The binder covers a mostly helical surface of an antibiotic biosynthesis monooxygenase from Pseudomonadota. The site takes in a helix bearing acidic side chains, the proline-containing loop that follows it, and neighbouring helical segments.

Target sequence: MEVLGEQGAEGRKAFYIQIEALPGKEEAVLQMLRDINACVEQEPATGPWFAVRFGPSSFAIFEAFPDLAGRQAHVEGGGGVIFRDIERMNAILAYPAQVHRADVLISKDYFSYAFN

Starting antibody Fv: VH: QVQLVQSGAEVKKPGASVKVSCKASGYTFTDYMINWMRQAPGQGLEWMGWINPKPDVRKYADKFQGRVTFTLDTSISTAYMELSRLRSDDTAVYYCARYDKNPGALDYWGQGTLVTVSS VL: DVVMTQSPLSLPVTLGQPASISCRSSQSLVGVKGVLFLHWYLQKPGQSPQLLIYKASNRFSGVPDRFSGSGSGTDFTLKISRVEAEDVGVYYCMQSLLSPYTFGQGTKLEIK

Predicted complex (target, then binder):
Amino acid sequence: MEVLGEQGAEGRKAFYIQIEALPGKEEAVLQMLRDINACVEQEPATGPWFAVRFGPSSFAIFEAFPDLAGRQAHVEGGGGVIFRDIERMNAILAYPAQVHRADVLISKDYFSYAFN
Amino acid sequence: QVQLVQSGAEVKKPGASVKVSCKASGYTFTDYMINWMRQAPGQGLEWMGWINPKPDVRKYADKFQGRVTFTLDTSISTAYMELSRLRSDDTAVYYCARYDKNPGALDYWGQGTLVTVSS
Amino acid sequence: DVVMTQSPLSLPVTLGQPASISCRSSQSLVGVKGVLFLHWYLQKPGQSPQLLIYKASNRFSGVPDRFSGSGSGTDFTLKISRVEAEDVGVYYCMQSLLSPYTFGQGTKLEIK
């Protein structure tokens, strides 16, 4: 993976992650996203979390954290272990996942009340 | 009913290794992480790390990185903790516990395994 | 690492009287949706720890109503409204928000 953007100051943090599957590896990328989701379900400082699909081979993750410490805990979590598996990632991704660090400027978190 | 049953007490010499088992029952083993803690005599609790059965991912506390290994045998719903290059200050009761995301906590614990390291 | 500090470390209590244990964290334990990832455990003599209170204020299954928890961000309290003989043991607070998971030093509750 490639990590981009600034660490950020105080406040709510995010990642925007660009993911492109190799031709014929789209189902393997979906499985990677399910594996990451299973790790995220165990992370009390990660949320909201979305995996989205833009086309046959183009995917993204958008995720937020209460602060820098929560984002760092996610980097050290199971999803981070999956992205650092270079052999697996090279076998299924067209290029290294592009992990953009971001500050959350504005949000409306209506999705958060529908799931607990 | 959820139950975690650990292997029996062990006495080891410095430099040896120990492997503690933790057999789970009463729930779907692969749906929950297993955490390992230890408690030195008369001391508090210290977290050693966790293992997630699905996906197969592990996290070790920095203090134990390089000396501890967590493994699973999902066919018998059993988790293992192996601690190598033992020294006298590794004498402790070692616990496994299930992490359940709904409480967000370690909800059920094994009975503990005393490991004594004596020179 | 999040440091968890309990007070008092020793708590002699007369049977039937209330007891209160404080826990402070070095960092906020607020997770997503404002949920507090602070938990309380009891380790009875010769036993493994058992979960009492999760997410600061929720009683775990089978825990008597005399146990209650409260708190905010970094300051948490466990209360026992009427101490019974079976409540003897060491009480630990624990945070599960950030790795490594960390415990308080323990509060030993005894009947005097």

All structures and binding effects here are predicted by computation, and none is measured. Binder residues are labelled HC (heavy chain) or LC (light chain), and unlabelled residues are the target's. Numbering is sequential along each chain and follows no antibody scheme.

## Candidate 1

LC V32->Y and LC L97->F are applied to the starting design. LC V32, in CDR-L1, makes a backbone-to-backbone hydrogen bond with P44 and lies along A45, T46 and G47. LC L97, in CDR-L3, rests on P44 and A45.

For this pair, the predicted binding verdict is strongly unfavorable. No reliable pose emerges, so crowding of the target loop by the rings is only a guess. The starting design remains the current lead.

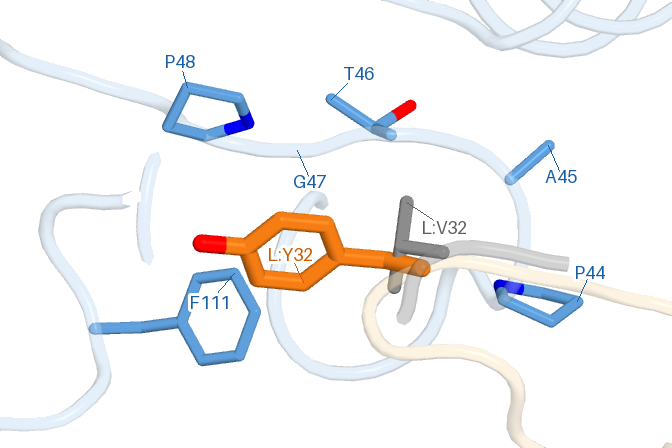
LC V32->Y, with the old side chain gray, the new one orange, and target residues P44 to P48 and F111 blue. In every panel, a dashed line is a polar contact in that particular model; the description keeps to bonds found in a majority of the models.

## Candidate 2

HC Y99->Q replaces a CDR-H3 tyrosine that lies against Q42 and hydrogen-bonds to its backbone.

With glutamine installed, the binder is predicted to be far inferior, and the change is dropped. The complex cannot be placed with confidence. Glutamine can form hydrogen bonds, but presumably lacks the ring's reach and flat packing face.

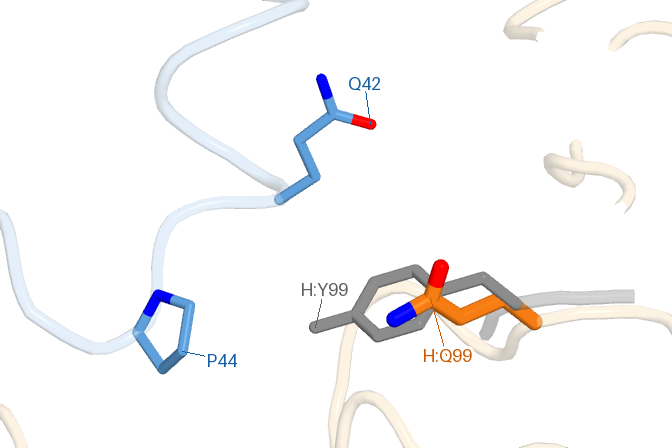
HC Y99->Q beside target Q42 and P44.

## Candidate 3

HC N52->F alters a CDR-H2 asparagine that only grazes A38, C39 and Q42.

Once phenylalanine is introduced, the modelled interaction strengthens greatly, and this candidate becomes the current lead. The ring settles against those same residues, and LC V32 adds packing with P44. A large nonpolar side chain probably fills space along the helix that asparagine leaves open.

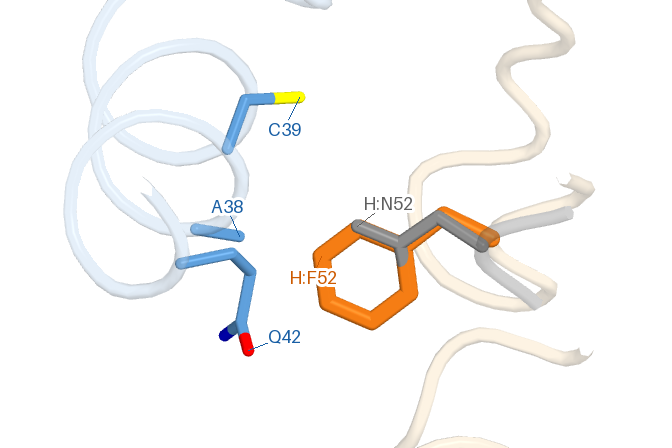
HC N52->F with target A38, C39 and Q42.

## Candidate 4

HC V57->Y enlarges a CDR-H2 residue nestled against G78, V81 and I82.

With tyrosine in place, the binder is expected to bind worse, so valine stays. The ring reaches C39 and keeps G78 but leaves V81 and I82. HC F52 loses C39, and HC K101 loses Q42. Tyrosine seems to abandon a hydrophobic patch while intruding on its neighbour.

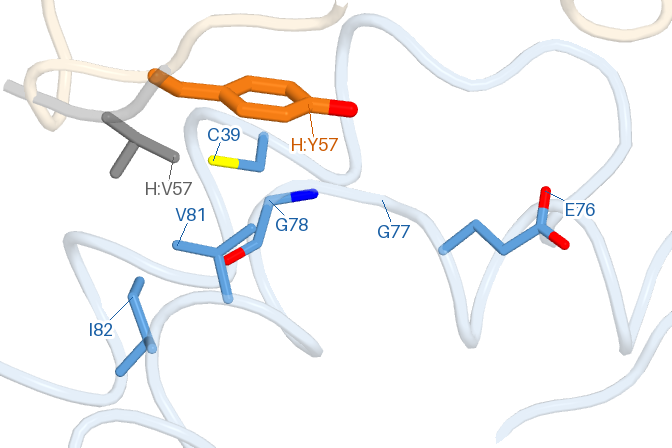
HC V57->Y with target C39, G78, V81 and I82.

## Candidate 5

HC K101->L accompanies LC V32->W. The CDR-H3 lysine lies against E41 and Q42 and forms a salt bridge with E41. The valine runs along P44 to G47.

The computed verdict on these changes is unfavorable, and neither is kept. Leucine contacts Q42 and P44, and both its backbone and HC D100 hydrogen-bond to Q42. Tryptophan retains the P44 bond, adds one to the T46 backbone and reaches P48 and Y110. The lost salt bridge or the added bulk may outweigh these gains.

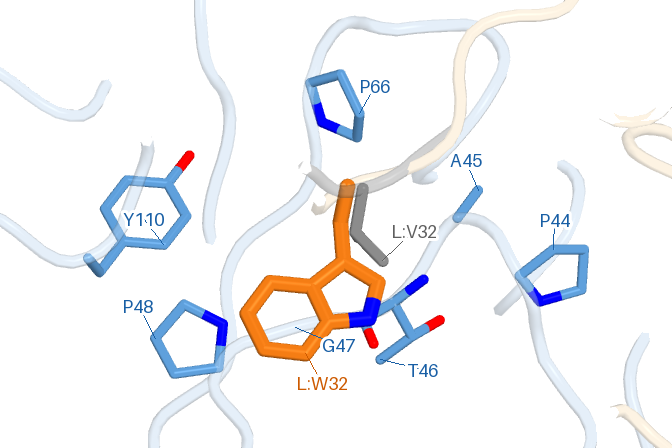
LC V32->W with target P44 to P48, P66 and Y110.

## Candidate 6

HC P55->A is paired with LC L97->I. The CDR-H2 proline touches D35 and C39, and the leucine touches P44 and A45.

With both installed, the binder is predicted to be inferior, and the current lead stands. Alanine keeps only D35, while isoleucine keeps both partners. Among other shifts, LC V32 loses its P44 packing and LC L98 moves from A69 to A73. Thinner coverage of the helix may matter, though either change could be responsible.

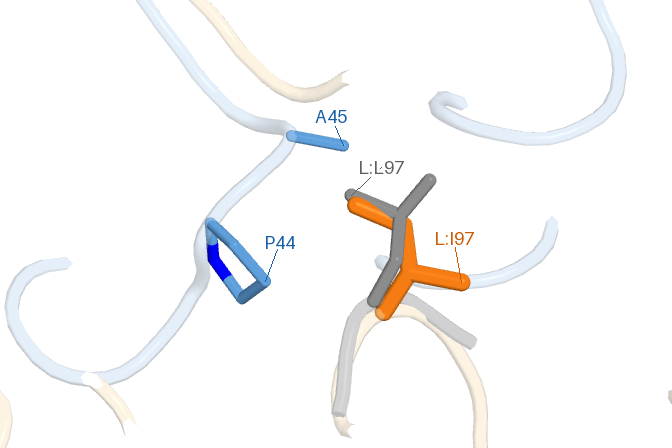
LC L97->I beside target P44 and A45.

## Candidate 7

HC K101->Y comes with LC S96->L. The lysine pairs with E41 and touches Q42, while the CDR-L3 serine just brushes P44.

Once these are introduced, the predicted interaction weakens, and both are set aside. Tyrosine contacts only Q42, leucine still hardly reaches P44, and HC K59 comes near the similarly charged R84. As in candidate 5, losing the E41 salt bridge is a plausible cost.

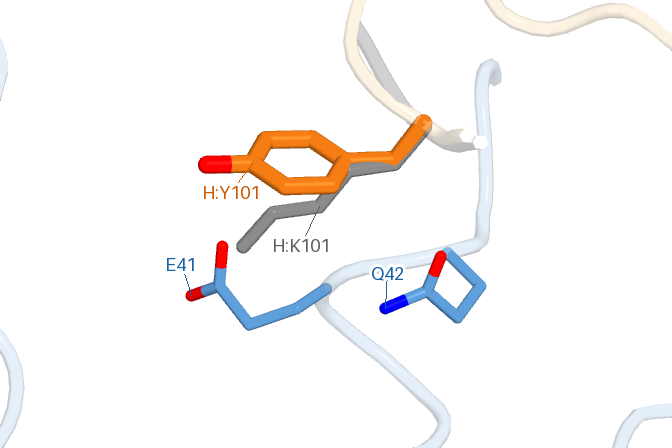
HC K101->Y with target E41 and Q42.

## Candidate 8

LC G31->E adds an acidic side chain at a CDR-L1 position in faint contact with P44 and P66.

With glutamate in place, the binder is expected to bind about the same, and the current lead is retained. Glutamate finds no lasting partner, and the pose shifts. HC W50 gains G77 and LC F37 gains A45, while LC V32 loses its hold on P44 and HC K101 its packing against E41. These differences may roughly cancel.

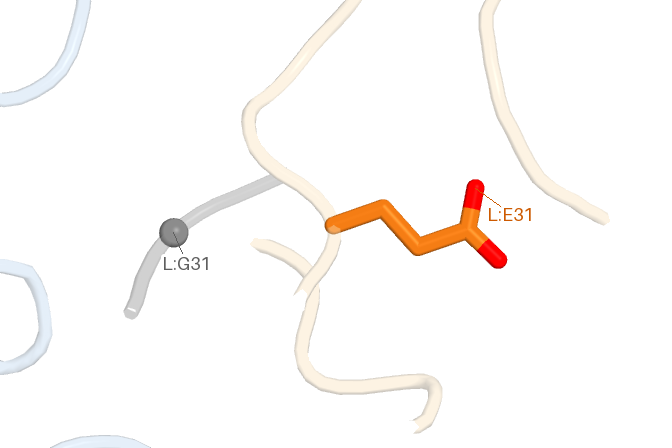
LC G31->E, with the old binder laid onto the new pose and no target residue near enough to draw.

## Candidate 9

LC V32->Y now appears with LC L97->V. The old valine spans P44 to G47, and the leucine covers P44 and A45.

The predicted verdict on this combination is unfavorable, so it is dropped. Tyrosine keeps the P44 backbone bond but packs farther along, on T46, G47 and P48. LC V97 touches only P44. Neither now covers A45, which may explain the decline.

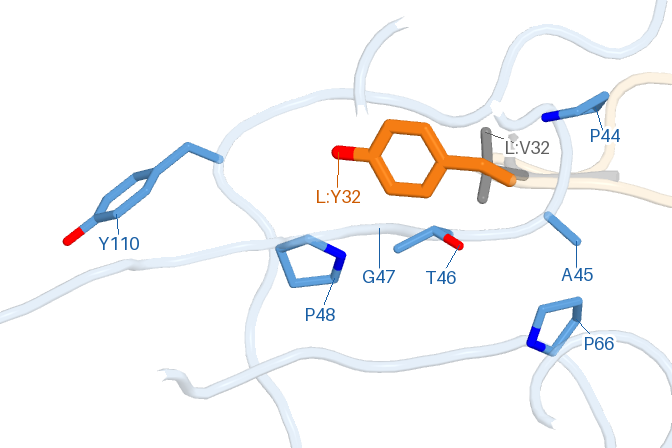
LC V32->Y with target P44 to P48, P66 and Y110.

## Candidate 10

HC F52->Y adds a hydroxyl to the ring lying on A38, C39 and Q42.

With tyrosine installed, the binder is computed to be inferior, and phenylalanine stays. Tyrosine hydrogen-bonds to the C39 backbone but loses A38. The new bond probably fails to repay the cost of stripping water from the hydroxyl and repositioning the ring.

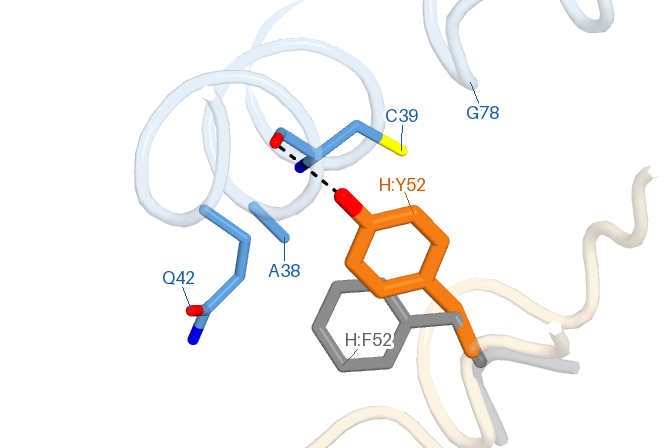
HC F52->Y with target A38, C39, Q42 and G78.

## Candidate 11

HC G104->F is combined with LC L98->A. The CDR-H3 glycine has no consistent target contact, and the CDR-L3 leucine touches A69.

Once the pair is introduced, the modelled interaction strengthens, and both changes join the current lead. Phenylalanine covers Q42, E43 and P44, and alanine meets A73. HC K59 gains a salt bridge with E76, although it also nears R84. The ring may fill a gap while the smaller alanine lets the binder settle, but their effects cannot be separated.

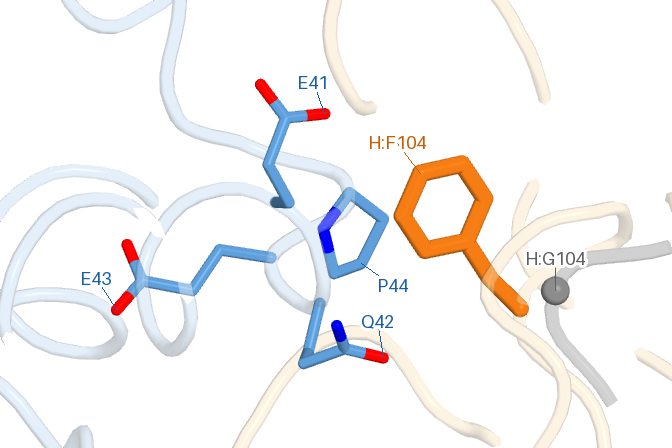
HC G104->F with target E41 to P44.

## Candidate 12

HC P55->V accompanies LC V35->I. The proline now rests on D35 and A38, while the CDR-L1 valine has no regular partner on the target.

With both in place, expected binding is about the same, and neither is adopted. HC V55 touches only D35, and LC I35 remains unengaged. The contacts do not explain why losing A38 is tolerated.

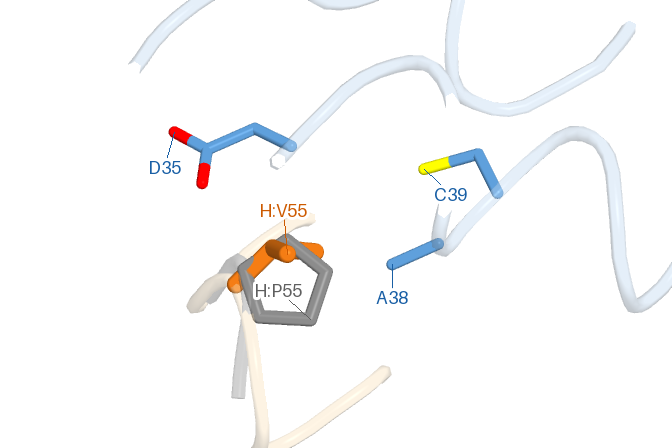
HC P55->V with target D35, A38 and C39.

## Candidate 13

LC F37->V and LC S96->I both border P44. The CDR-L1 phenylalanine presses against it, and the serine skims it.

The predicted verdict here is favorable, and both changes enter the current lead. Valine still contacts P44, and isoleucine still only skims it. Elsewhere, HC K59 and LC S99 gain packing against E76, and LC V32 shifts its packing from P44 to P66. The benefit may be indirect, with the pair adjusting how the loops sit.

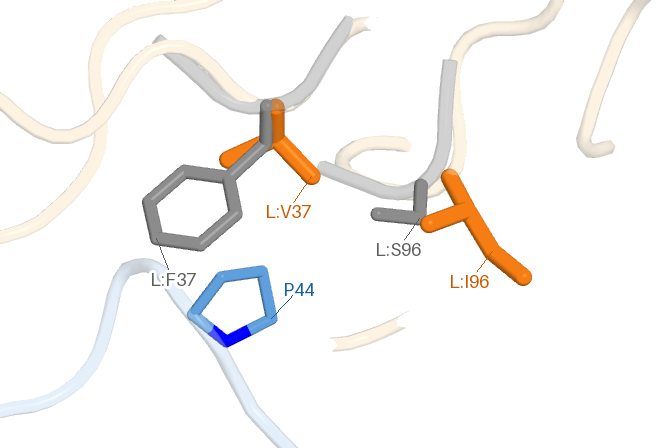
LC F37->V and LC S96->I around target P44.

## Candidate 14

HC R58->T shortens a CDR-H2 residue in marginal contact with V81.

With threonine installed, the binder is predicted to be roughly equivalent, and arginine stays. Contact with V81 remains marginal, suggesting that this side chain contributes little.

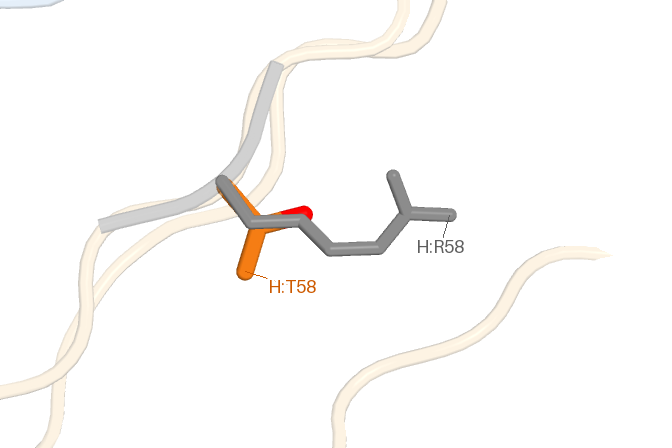
HC R58->T, with no target residue near enough to draw.

## Candidate 15

HC P55->K puts a positive charge where proline meets D35, A38 and C39.

Once lysine is introduced, the computed interaction weakens sharply, so proline is retained. Lysine keeps those contacts and adds a salt bridge with D35. However, HC V57 loses I82, and HC K59 loses its packing against E76 and its bond to that residue's backbone. Accommodating the long side chain may unsettle the rest of CDR-H2.

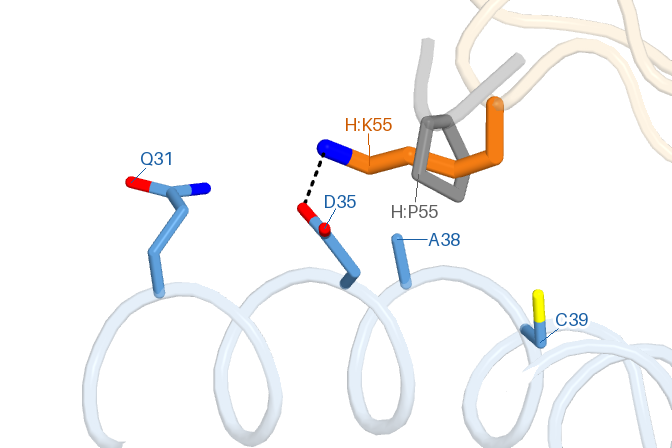
HC P55->K with target Q31, D35, A38 and C39.

## Candidate 16

HC F52->H is paired with HC K59->R. The phenylalanine covers A38, C39 and Q42. The lysine, close to R84, holds E76 through packing, a salt bridge and a hydrogen bond to its backbone.

With these in place, the binder is expected to bind worse, and the current lead stands. Histidine keeps only C39, and HC P55 loses A38. Arginine loses the salt bridge but keeps the other contacts. Reduced nonpolar packing and lost charge pairing could each contribute.

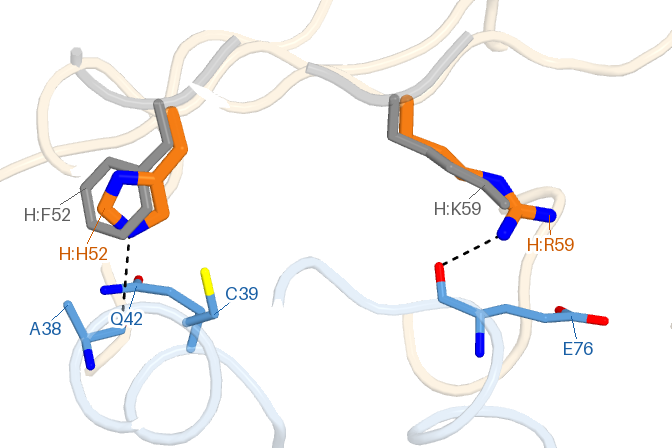
HC F52->H and HC K59->R with target A38, C39, Q42 and E76.

## Candidate 17

HC F52->W and HC F104->W enlarge the rings flanking Q42. The first also touches A38 and C39, and the second E43 and P44.

The predicted verdict on the tryptophans is strongly unfavorable, and neither is kept. HC W52 loses C39, while HC W104 retains its partners. Packing also disappears between HC K59 and E76 and between LC V32 and P66. One or both rings may be too large for the surfaces to close together.

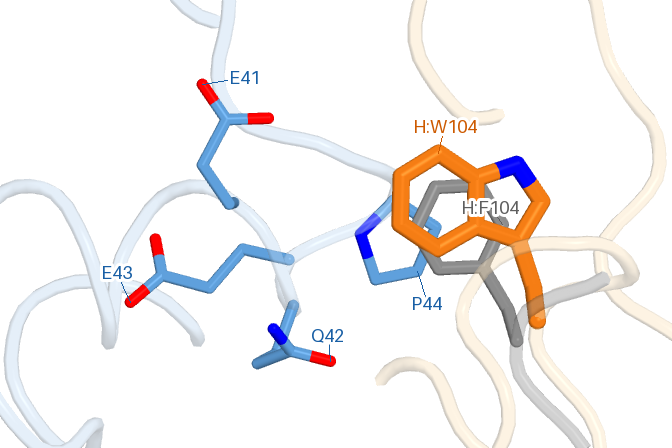
HC F104->W with target E41 to P44.

## Final design

Candidate 13 ranks best overall, with a confidently modelled interface and predicted binding far better than the start. It carries HC N52->F, HC G104->F, LC F37->V, LC S96->I and LC L98->A.

Final sequence: VH: QVQLVQSGAEVKKPGASVKVSCKASGYTFTDYMINWMRQAPGQGLEWMGWIFPKPDVRKYADKFQGRVTFTLDTSISTAYMELSRLRSDDTAVYYCARYDKNPFALDYWGQGTLVTVSS VL: DVVMTQSPLSLPVTLGQPASISCRSSQSLVGVKGVLVLHWYLQKPGQSPQLLIYKASNRFSGVPDRFSGSGSGTDFTLKISRVEAEDVGVYYCMQILASPYTFGQGTKLEIK

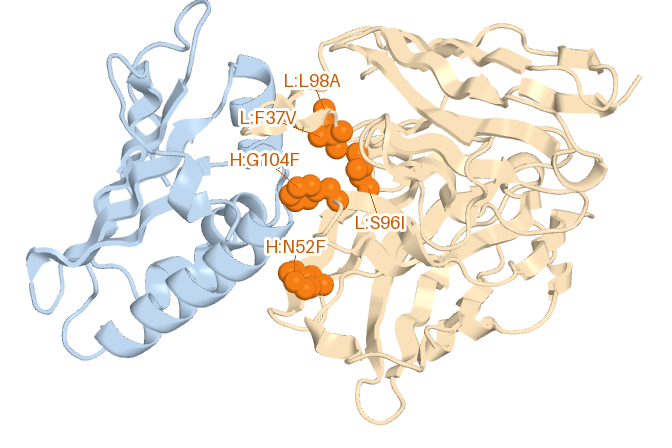
The final complex, with the target pale blue, the binder pale orange and side chains differing from the start as orange spheres.

## What this target wants

The predictions favor aromatic packing around Q42. The clearest cases are phenylalanine at HC 52, covering A38 and C39 as well, and tyrosine at HC 99, bonding to the Q42 backbone. Phenylalanine at HC 104 extends this cover to P44 and is favored together with alanine at LC 98.

Around this core they favor compact nonpolar residues: proline or perhaps valine at HC 55, valine at HC 57 against V81 and I82, and LC V32 and LC L97 along the P44 loop. LC V37 and LC I96 are favored as a pair. Lysines at HC 101 and HC 59 complement E41 and E76, although neither is changed in isolation.

The predictions argue against polar rings at HC 52, tryptophans at HC 52 and HC 104 together, tyrosine at HC 57 and lysine at HC 55. Aromatics at LC 32 also fare poorly, though always alongside another change. On this surface, an added hydrogen bond or salt bridge is not expected to make up for disturbed packing.